# Side-chain replacements in a nanobody against a YwqK family antitoxin

The starting design is a 118-residue nanobody, modelled with all three CDR loops resting on the strands and loops of its target, a YwqK family antitoxin from Rhodospirillales (possibly a single domain of it). All structures and binding outcomes here are computational estimates, and none has been measured.

Target sequence: MGLFEWIVLGQIMLLLYASNHITKQLGFIFEKLNEQTPIISIEDLVEREGLKYVKFTDIPLTGPAEGKDEDGFFVKRNYKDGKLNGVYEYYDNKGQLDSKRTYRNGELV

Starting nanobody: QVQLVESGGGLVQPGGSLRLSCAASGFTDGIIVTNWYRQVPGQGLEWVTSIFRRGSTSYADSVKGRFTVSRDNPKSTVSLQMNSLKPEDTGVYYCMAITFLSPGRKHWGQGTQVTVSS

Predicted structure:
């Protein structure tokens, strides 16, 4: 194998290493962006015709939301298509989980 | 559905004591938190105290050390022991509960009058 082939092989190996490193960095950045995605706040929810929406949007909420409810109590709620679906957690005045229940299609299970 | 009925109000001299009760009926197993509010005539509602399902409590600064909230789970009753009463404690006392049956829906009692006066 001549000198030219060794140089080309070395450049290919550097490109593969750089590509793998960039892919790992992109994966890390993607995880950081997901971790930094704003959590939907209860205070930003509005109800229209029995369904929950993020204010100023027209698509019913699917996903988690948390924050203080109307009475100032911290809650974590899960929605699917604007209805409670999944675990609903209520927290006490010390920030500890007080109680939880499960909903399906807006109804207590 | 949950229904709340307050009792135990009355006229008492300054420095005296009263014990209010809030009796719940219906689907009481779904109650998350029970609150006491009071209303001074001509003004809005003032939060007084809360008791959560697991027994954690909190109090407004104006009543700390004088009022004690407690729960008798078998009877579905929340009590408010009011000691060292002052004229400024005068008002209509309401209990309010929040339940898992309709999250965000408030269930109010009719209120009981407490008057602290010589």
């Amino acid at each position: 194998m001549g000198l030219f082939e060794w140089i080309v092989l070395g450049q290919i190996m550097l490109l593969l290493y750089a590509s793998n490193h960039i892919t790992k960095q992109l994966g890390f950045i993607f995880e950081k962006l997901n971790e930094q995605t704003p959590i939907i706040s209860i205070e930003d929810l509005v109800e229209r015709e029995g369904l929950k929406y993020v204010k100023f949007t027209d698509i019913p909420l699917t996903g988690p939301a948390e924050g203080k409810d109307e009475d100032g109590f911290f809650v974590k709620r899960n929605y699917k298509d604007g209805k409670l679906n999944g675990v609903y957690e209520y927290y006490d005045n010390k920030g500890q989980l007080d109680s939880k229940r499960t909903y399906r299609n807006g109804e207590l299970v | 559905q949950v229904q709340l009925v307050e009792s135990g109000g009355g006229l008492v001299q300054p420095g005296g004591s009263l014990r209010l009760s809030c009796a719940a009926s219906g689907f009481t197993d779904g109650i998350i938190v029970t609150n006491w509010y009071r209303q001074v005539p001509g003004q809005g509602l003032e939060w007084v105290t809360s008791i959560f399902r697991r027994g954690s409590t909190s109090y407004a600064d104006s009543v700390k050390g004088r009022f004690t909230v407690s729960r008798d789970n078998p009877k579905s009753t929340v009590s408010l022991q009011m000691n060292s009463l002052k004229p400024e404690d005068t008002g209509v006392y309401y209990c309010m509960a929040i339940t898992f049956l309709s999250p965000g829906r408030k269930h109010w009692g009719q209120g009981t009058q407490v008057t602290v006066s010589s």

Numbering runs sequentially along each chain, with no antibody scheme. In CDR1, the binder's I32 and V33 lie against target Y90 and F73, respectively, and the backbone of D29 hydrogen-bonds to target R101. CDR2 runs along target D92, N93 and D98, with the binder's R53 near target R101. CDR3 reaches from the target's acidic E70 and D71 to its aromatic Y88 and Y103.

## N35→F, R54→Y and G104→W

Would N35→F, R54→Y and G104→W make the binder better?

Prediction: Probably not; it looks worse. The binder's N35 in CDR1 only grazes target F73, and G104 in CDR3 grazes target E70 and R77. R54 in CDR2 lies against target D98 and hydrogen-bonds to it through the backbone. With aromatic rings at all three positions, no reliable pose emerges. Crowding is plausible, but no single replacement can be blamed.

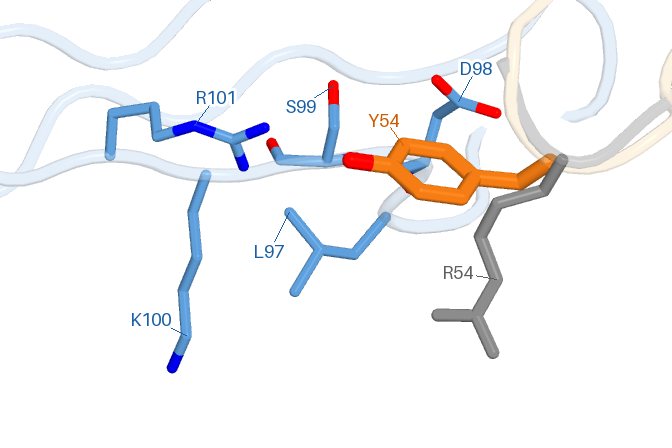
R54→Y laid onto the earlier pose, with the old side chain gray, the new one orange, and target residues L97 to R101 blue. Throughout, dashed lines are the polar contacts of just the one model drawn; the text follows the consensus of the predictions, so the two can differ.

## R54→Y and K106→R

Do R54→Y and K106→R affect how the binder binds the target?

Prediction: They seem to: binding weakens. The binder's K106 in CDR3 forms salt bridges with target E70 and D71, and arginine preserves the charge they need. The variant has no dependable pose. R54→Y is shared with the previous step, suggesting that a bulky ring fits poorly beside target D98, though it is not tested alone.

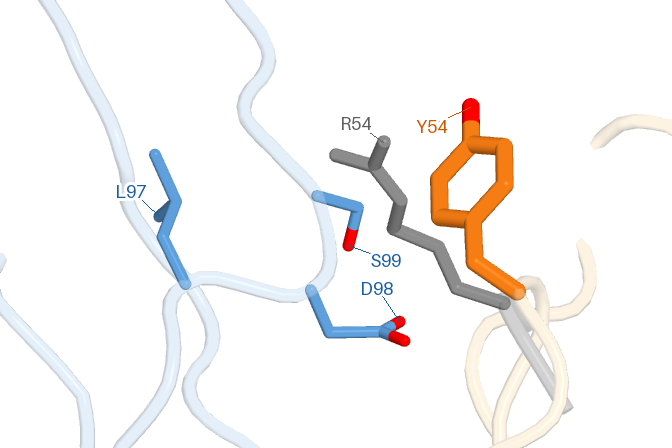
R54→Y beside target L97, D98 and S99.

## P103→Y

What is the call on P103→Y: keep, cut, or indifferent?

Prediction: Cut; binding worsens. The binder's P103 in CDR3 nestles against target L84, Y88 and Y103, and with tyrosine the binder cannot be placed with confidence. Proline offers a compact nonpolar ring and restrains the backbone, so the replacement may both overfill the site and loosen the loop.

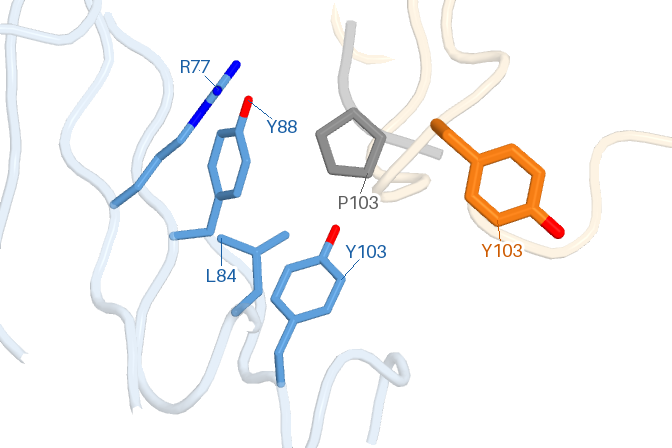
P103→Y laid onto the earlier pose, near target R77, L84, Y88 and Y103.

## F52→N

Would F52→N improve the binder?

Prediction: Probably not; it looks worse. The binder's F52 in CDR2 spans target F73, D92, N93 and D98. Asparagine leaves the pose uncertain, probably because a small polar amide cannot cover the same surface or pack as well against the target's F73 ring.

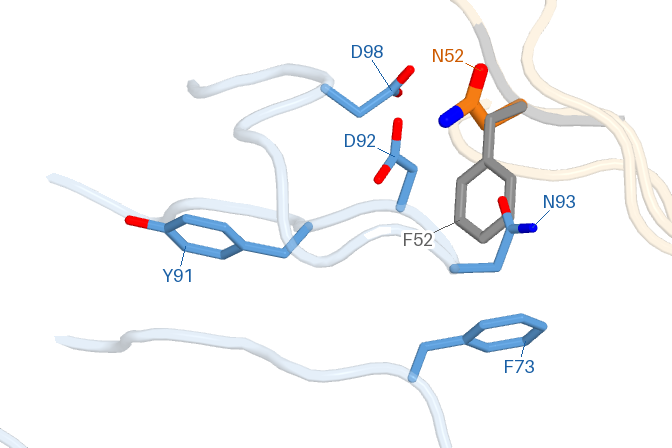
F52→N laid onto the earlier pose, among target F73, Y91, D92, N93 and D98.

## G30→S, R53→E and R54→S

Do G30→S, R53→E and R54→S change binding?

Prediction: They seem to: binding improves, and all three carry forward in the best design so far. In CDR2, the binder's R53 holds a positive charge near the positive target R101. E53 forms a salt bridge there instead, adds packing and a hydrogen bond with target S99, and retains the backbone bond to target D98. The binder's S54 preserves the old contacts with D98 and adds a hydrogen bond. Position 30 in CDR1 has no lasting contact either way.

Nearby, the binder's S56 and T57 lose their hydrogen bonds to target N93, while S58 trades packing against it for a hydrogen bond. Turning repulsion into attraction is an appealing explanation for the gain, but the three replacements share the credit.

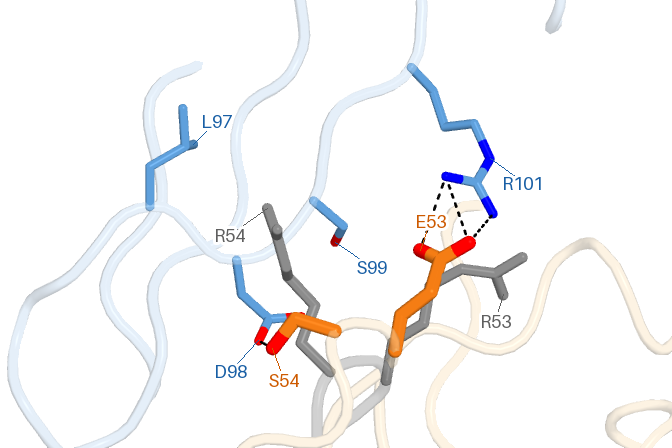
R53→E and R54→S with target L97, D98, S99 and R101.

## V33→L

Is V33→L one to keep, cut, or treat with indifference?

Prediction: Cut; binding worsens. In the best design so far, the binder's V33 in CDR1 only brushes target F73 and Y90. Leucine packs more fully against F73, so the contacts do not explain the decline. More contact at one residue need not mean a better interface.

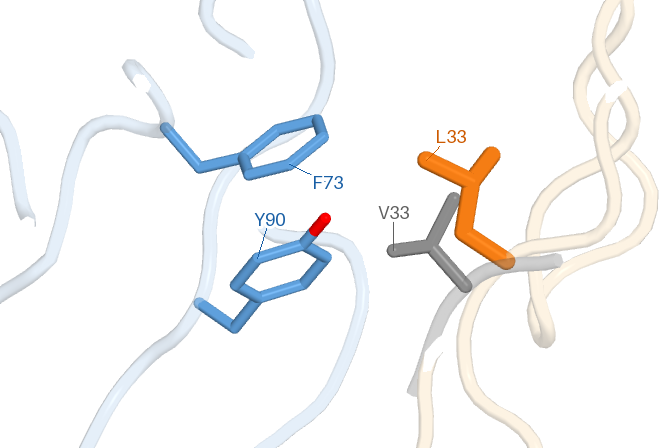
V33→L beside target F73 and Y90.

## S56→Y, T57→D and F100→D

Would S56→Y, T57→D and F100→D make a better binder?

Prediction: Probably not; it looks far worse. In CDR2, the binder's S56 hydrogen-bonds to target D92, and T57 skims target K94. In CDR3, F100 lies among target Y88, Y90, S99, K100 and R101, with a backbone hydrogen bond to target Y103. No credible pose remains. Aspartate might seem suited to the basic neighbors, but it likely cannot replace a ring packed against tyrosines and long side chains. Tyrosine at 56 may also crowd target D92.

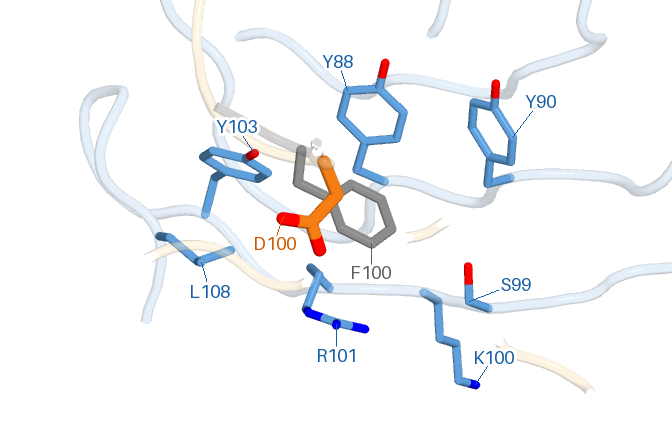
F100→D laid onto the earlier pose, among target Y88, Y90, S99, K100, R101, Y103 and L108.

## T57→A, S58→N and L101→G

Do T57→A, S58→N and L101→G matter for binding?

Prediction: They seem to: binding weakens. The binder's S58 in CDR2 hydrogen-bonds to target N93, while T57 and the CDR3 residue L101 make only glancing contact with target K94 and Y103, respectively. The variant's placement is unreliable. Asparagine may not reproduce the serine's geometry, and glycine may make CDR3 too flexible, but these effects cannot be separated.

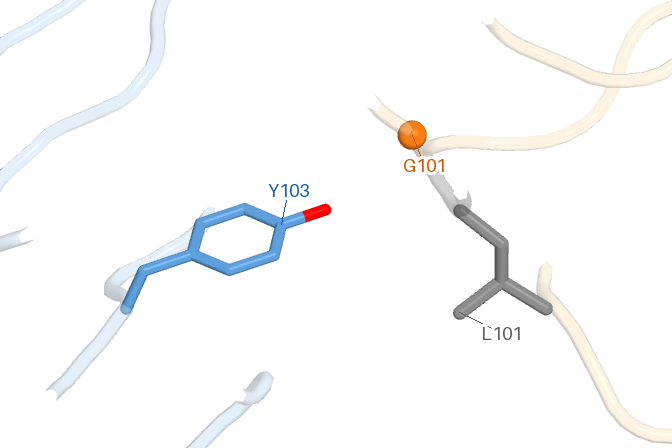
L101→G near target Y103.

## F27→Y, E53→Q and F100→L

Where do F27→Y, E53→Q and F100→L fall: keep, cut, or indifferent?

Prediction: Cut; binding worsens sharply, with no trustworthy pose. The binder's F27 in CDR1 has no regular contact with the target. Glutamine at 53 removes the charge that pairs with target R101, and leucine at 100 stays hydrophobic but lacks the flat ring that lies against target Y88 and Y90. Either loss could contribute.

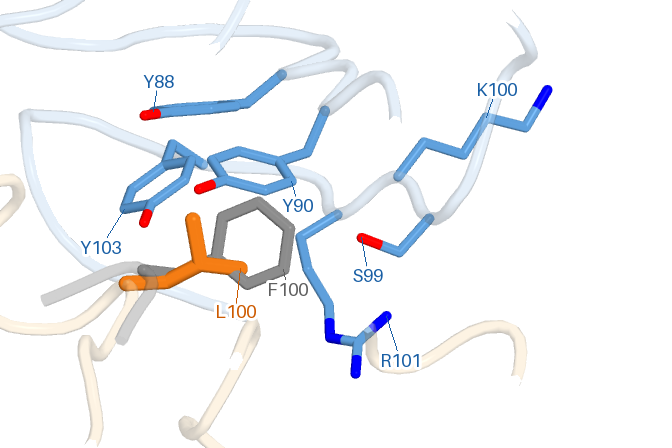
F100→L among target Y88, Y90, S99, K100, R101 and Y103.

## F52→R

Would F52→R make the binder better?

Prediction: Probably not; it looks far worse. The binder's F52 now lies against target Y90 as well as F73, D92, N93 and D98. Arginine could in principle pair with the aspartates, yet no convincing pose appears. Together with the asparagine result, this suggests that the site favors aromatic packing over polar or charged partners.

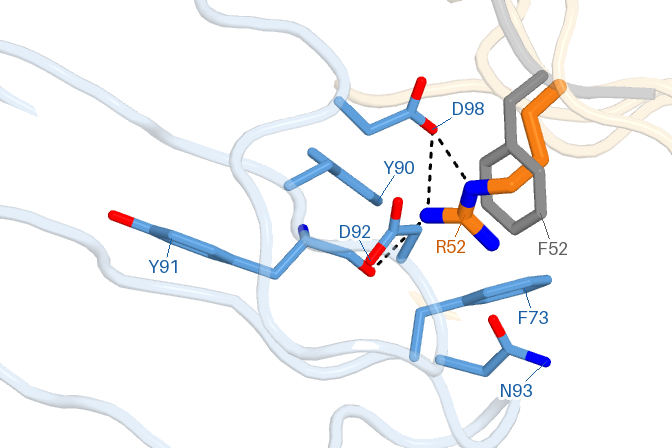
F52→R among target F73, Y90, Y91, D92, N93 and D98.

## S56→G and F100→L

Do S56→G and F100→L affect binding?

Prediction: They seem to: binding weakens greatly, and the pose becomes uncertain. Glycine removes the binder's S56 hydroxyl beside target D92, while leucine again removes the ring beside target Y88 and Y90. A second large decline with F100→L casts suspicion on that replacement, although it has company both times.

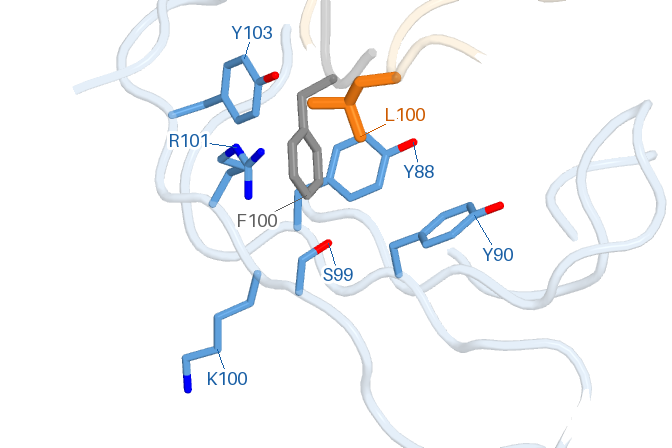
F100→L with target Y88, Y90, S99, K100, R101 and Y103.

## D29→E, T57→W and K106→N

What is the call on D29→E, T57→W and K106→N: keep, cut, or indifferent?

Prediction: Cut; binding is much worse. The binder's D29 bonds to target R101 through the backbone, T57 just reaches target K94, and K106 forms a salt bridge with target D71. The variant cannot be positioned reliably. Neutral asparagine cannot supply that salt bridge, which is a plausible cost, though the bulky tryptophan or longer glutamate may also interfere.

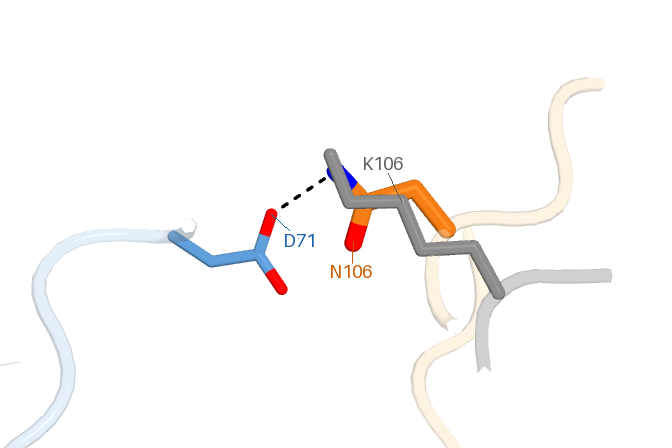
K106→N beside target D71.

## I98→L

Would I98→L improve the binder?

Prediction: Probably, yes, and it joins the best design so far. The binder's I98 in CDR3 rests on target D71 and F73, and leucine retains only the F73 packing. Elsewhere, the binder's P103 regains packing against target L84 and Y103, and S58 against target N93. Leucine is the same size but branches farther from the backbone, which may let the loops settle more comfortably.

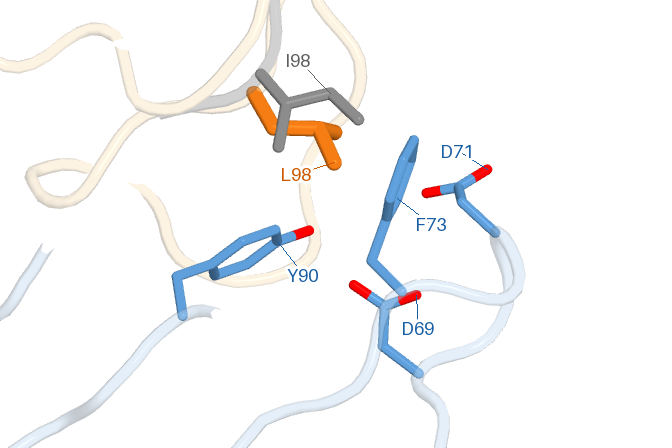
I98→L near target D69, D71, F73 and Y90.

## V33→M and F100→Q

Do V33→M and F100→Q change how the binder binds?

Prediction: They seem to: binding weakens greatly. The binder's V33 now sits against target F73, and F100 against target Y88, S99, K100, R101, Y103 and L108. With methionine and glutamine there is no dependable pose. Both replacements echo earlier declines, which involved a longer side chain at 33 or loss of the ring at 100.

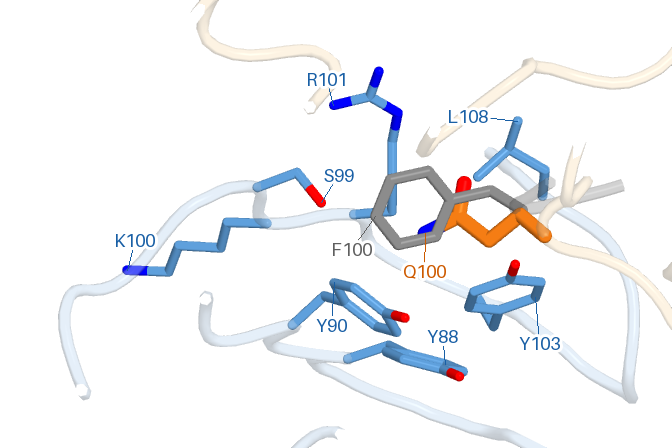
F100→Q among target Y88, Y90, S99, K100, R101, Y103 and L108.

## R105→K and K106→R

Are R105→K and K106→R a keep, a cut, or indifferent?

Prediction: Keep; binding improves, and both enter the best design so far. The binder's position 105 in CDR3 has no persistent contact before or after. R106 preserves the packing and salt bridge with target D71, and the binder's L98 now touches D71 too. Arginine's broad charged group may suit the aspartate, but the contacts change little and neither replacement is isolated. The earlier decline with K106→R may therefore reflect its partner R54→Y or the different background.

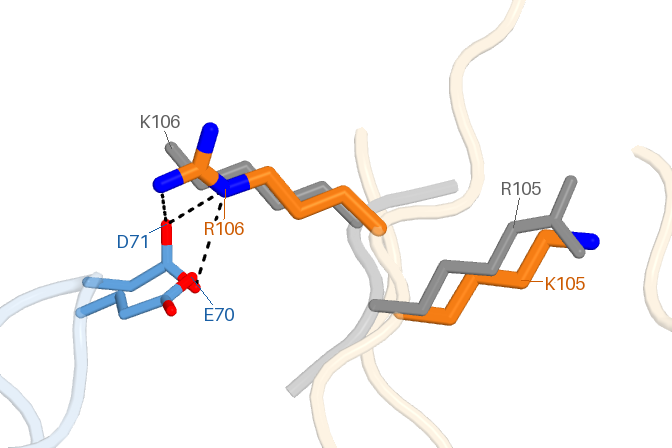
K106→R and R105→K, with target E70 and D71.

## L98→P and L101→Y

Would L98→P and L101→Y make the binder better?

Prediction: Probably not; it looks worse. The binder's L98 packs against target D71 and F73, whereas proline loses F73 and only grazes target D71 and Y90. Tyrosine at 101 lies against target L108, as leucine does. The binder's R106 gains a hydrogen bond to the backbone of target E70, but this apparently does not make up for the lost packing or any strain from proline.

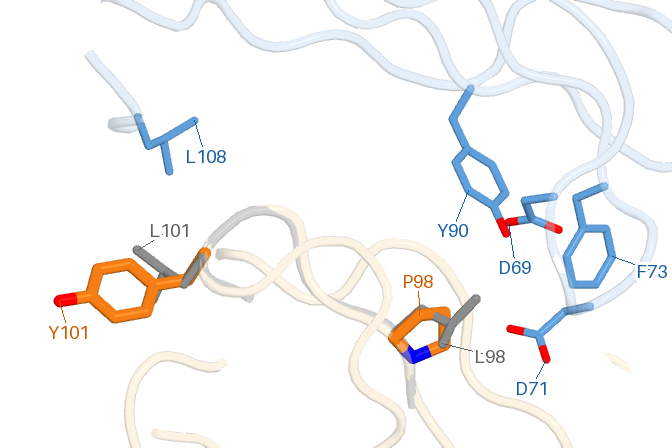
L98→P and L101→Y with target D69, D71, F73, Y90 and L108.

## The resulting design and what the target favors

The best design overall carries G30→S, R53→E, R54→S, I98→L, R105→K and K106→R. It is predicted to bind far better than the start, with a confidently modelled interface.

Final nanobody: QVQLVESGGGLVQPGGSLRLSCAASGFTDSIIVTNWYRQVPGQGLEWVTSIFESGSTSYADSVKGRFTVSRDNPKSTVSLQMNSLKPEDTGVYYCMALTFLSPGKRHWGQGTQVTVSS

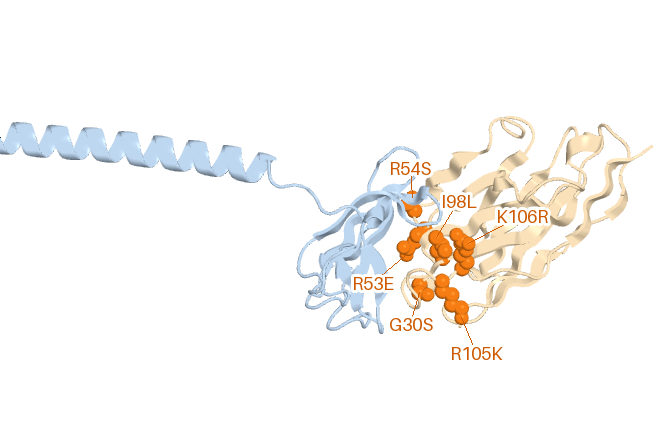
The whole final complex, with the target pale blue, the binder pale orange, and side chains that differ from the start as orange spheres.

The predictions favor a binder anchored by aromatic rings, with F52 against target F73 and its neighbors, and F100 among target Y88, K100, R101 and Y103. The evidence is more direct for F52, since F100 is only replaced alongside other residues. Around these rings, modest nonpolar side chains fit best: the binder's V33 and L98 on target F73, and P103 against target L84, Y88 and Y103.

The favored polar contacts complement the target, with an acid at binder position 53 facing target R101 and a base at 106 facing target D71. Small hydroxyl side chains at binder positions 54, 56 and 58 hydrogen-bond to target D98, D92 and N93, respectively.

The predictions argue against giving up either ring, lengthening V33, or putting tyrosine at binder position 103. With less certainty, because these changes come in groups, they also disfavor neutralizing 53 or 106, placing bulky aromatics at 54, 56 or 57, and introducing proline at 98.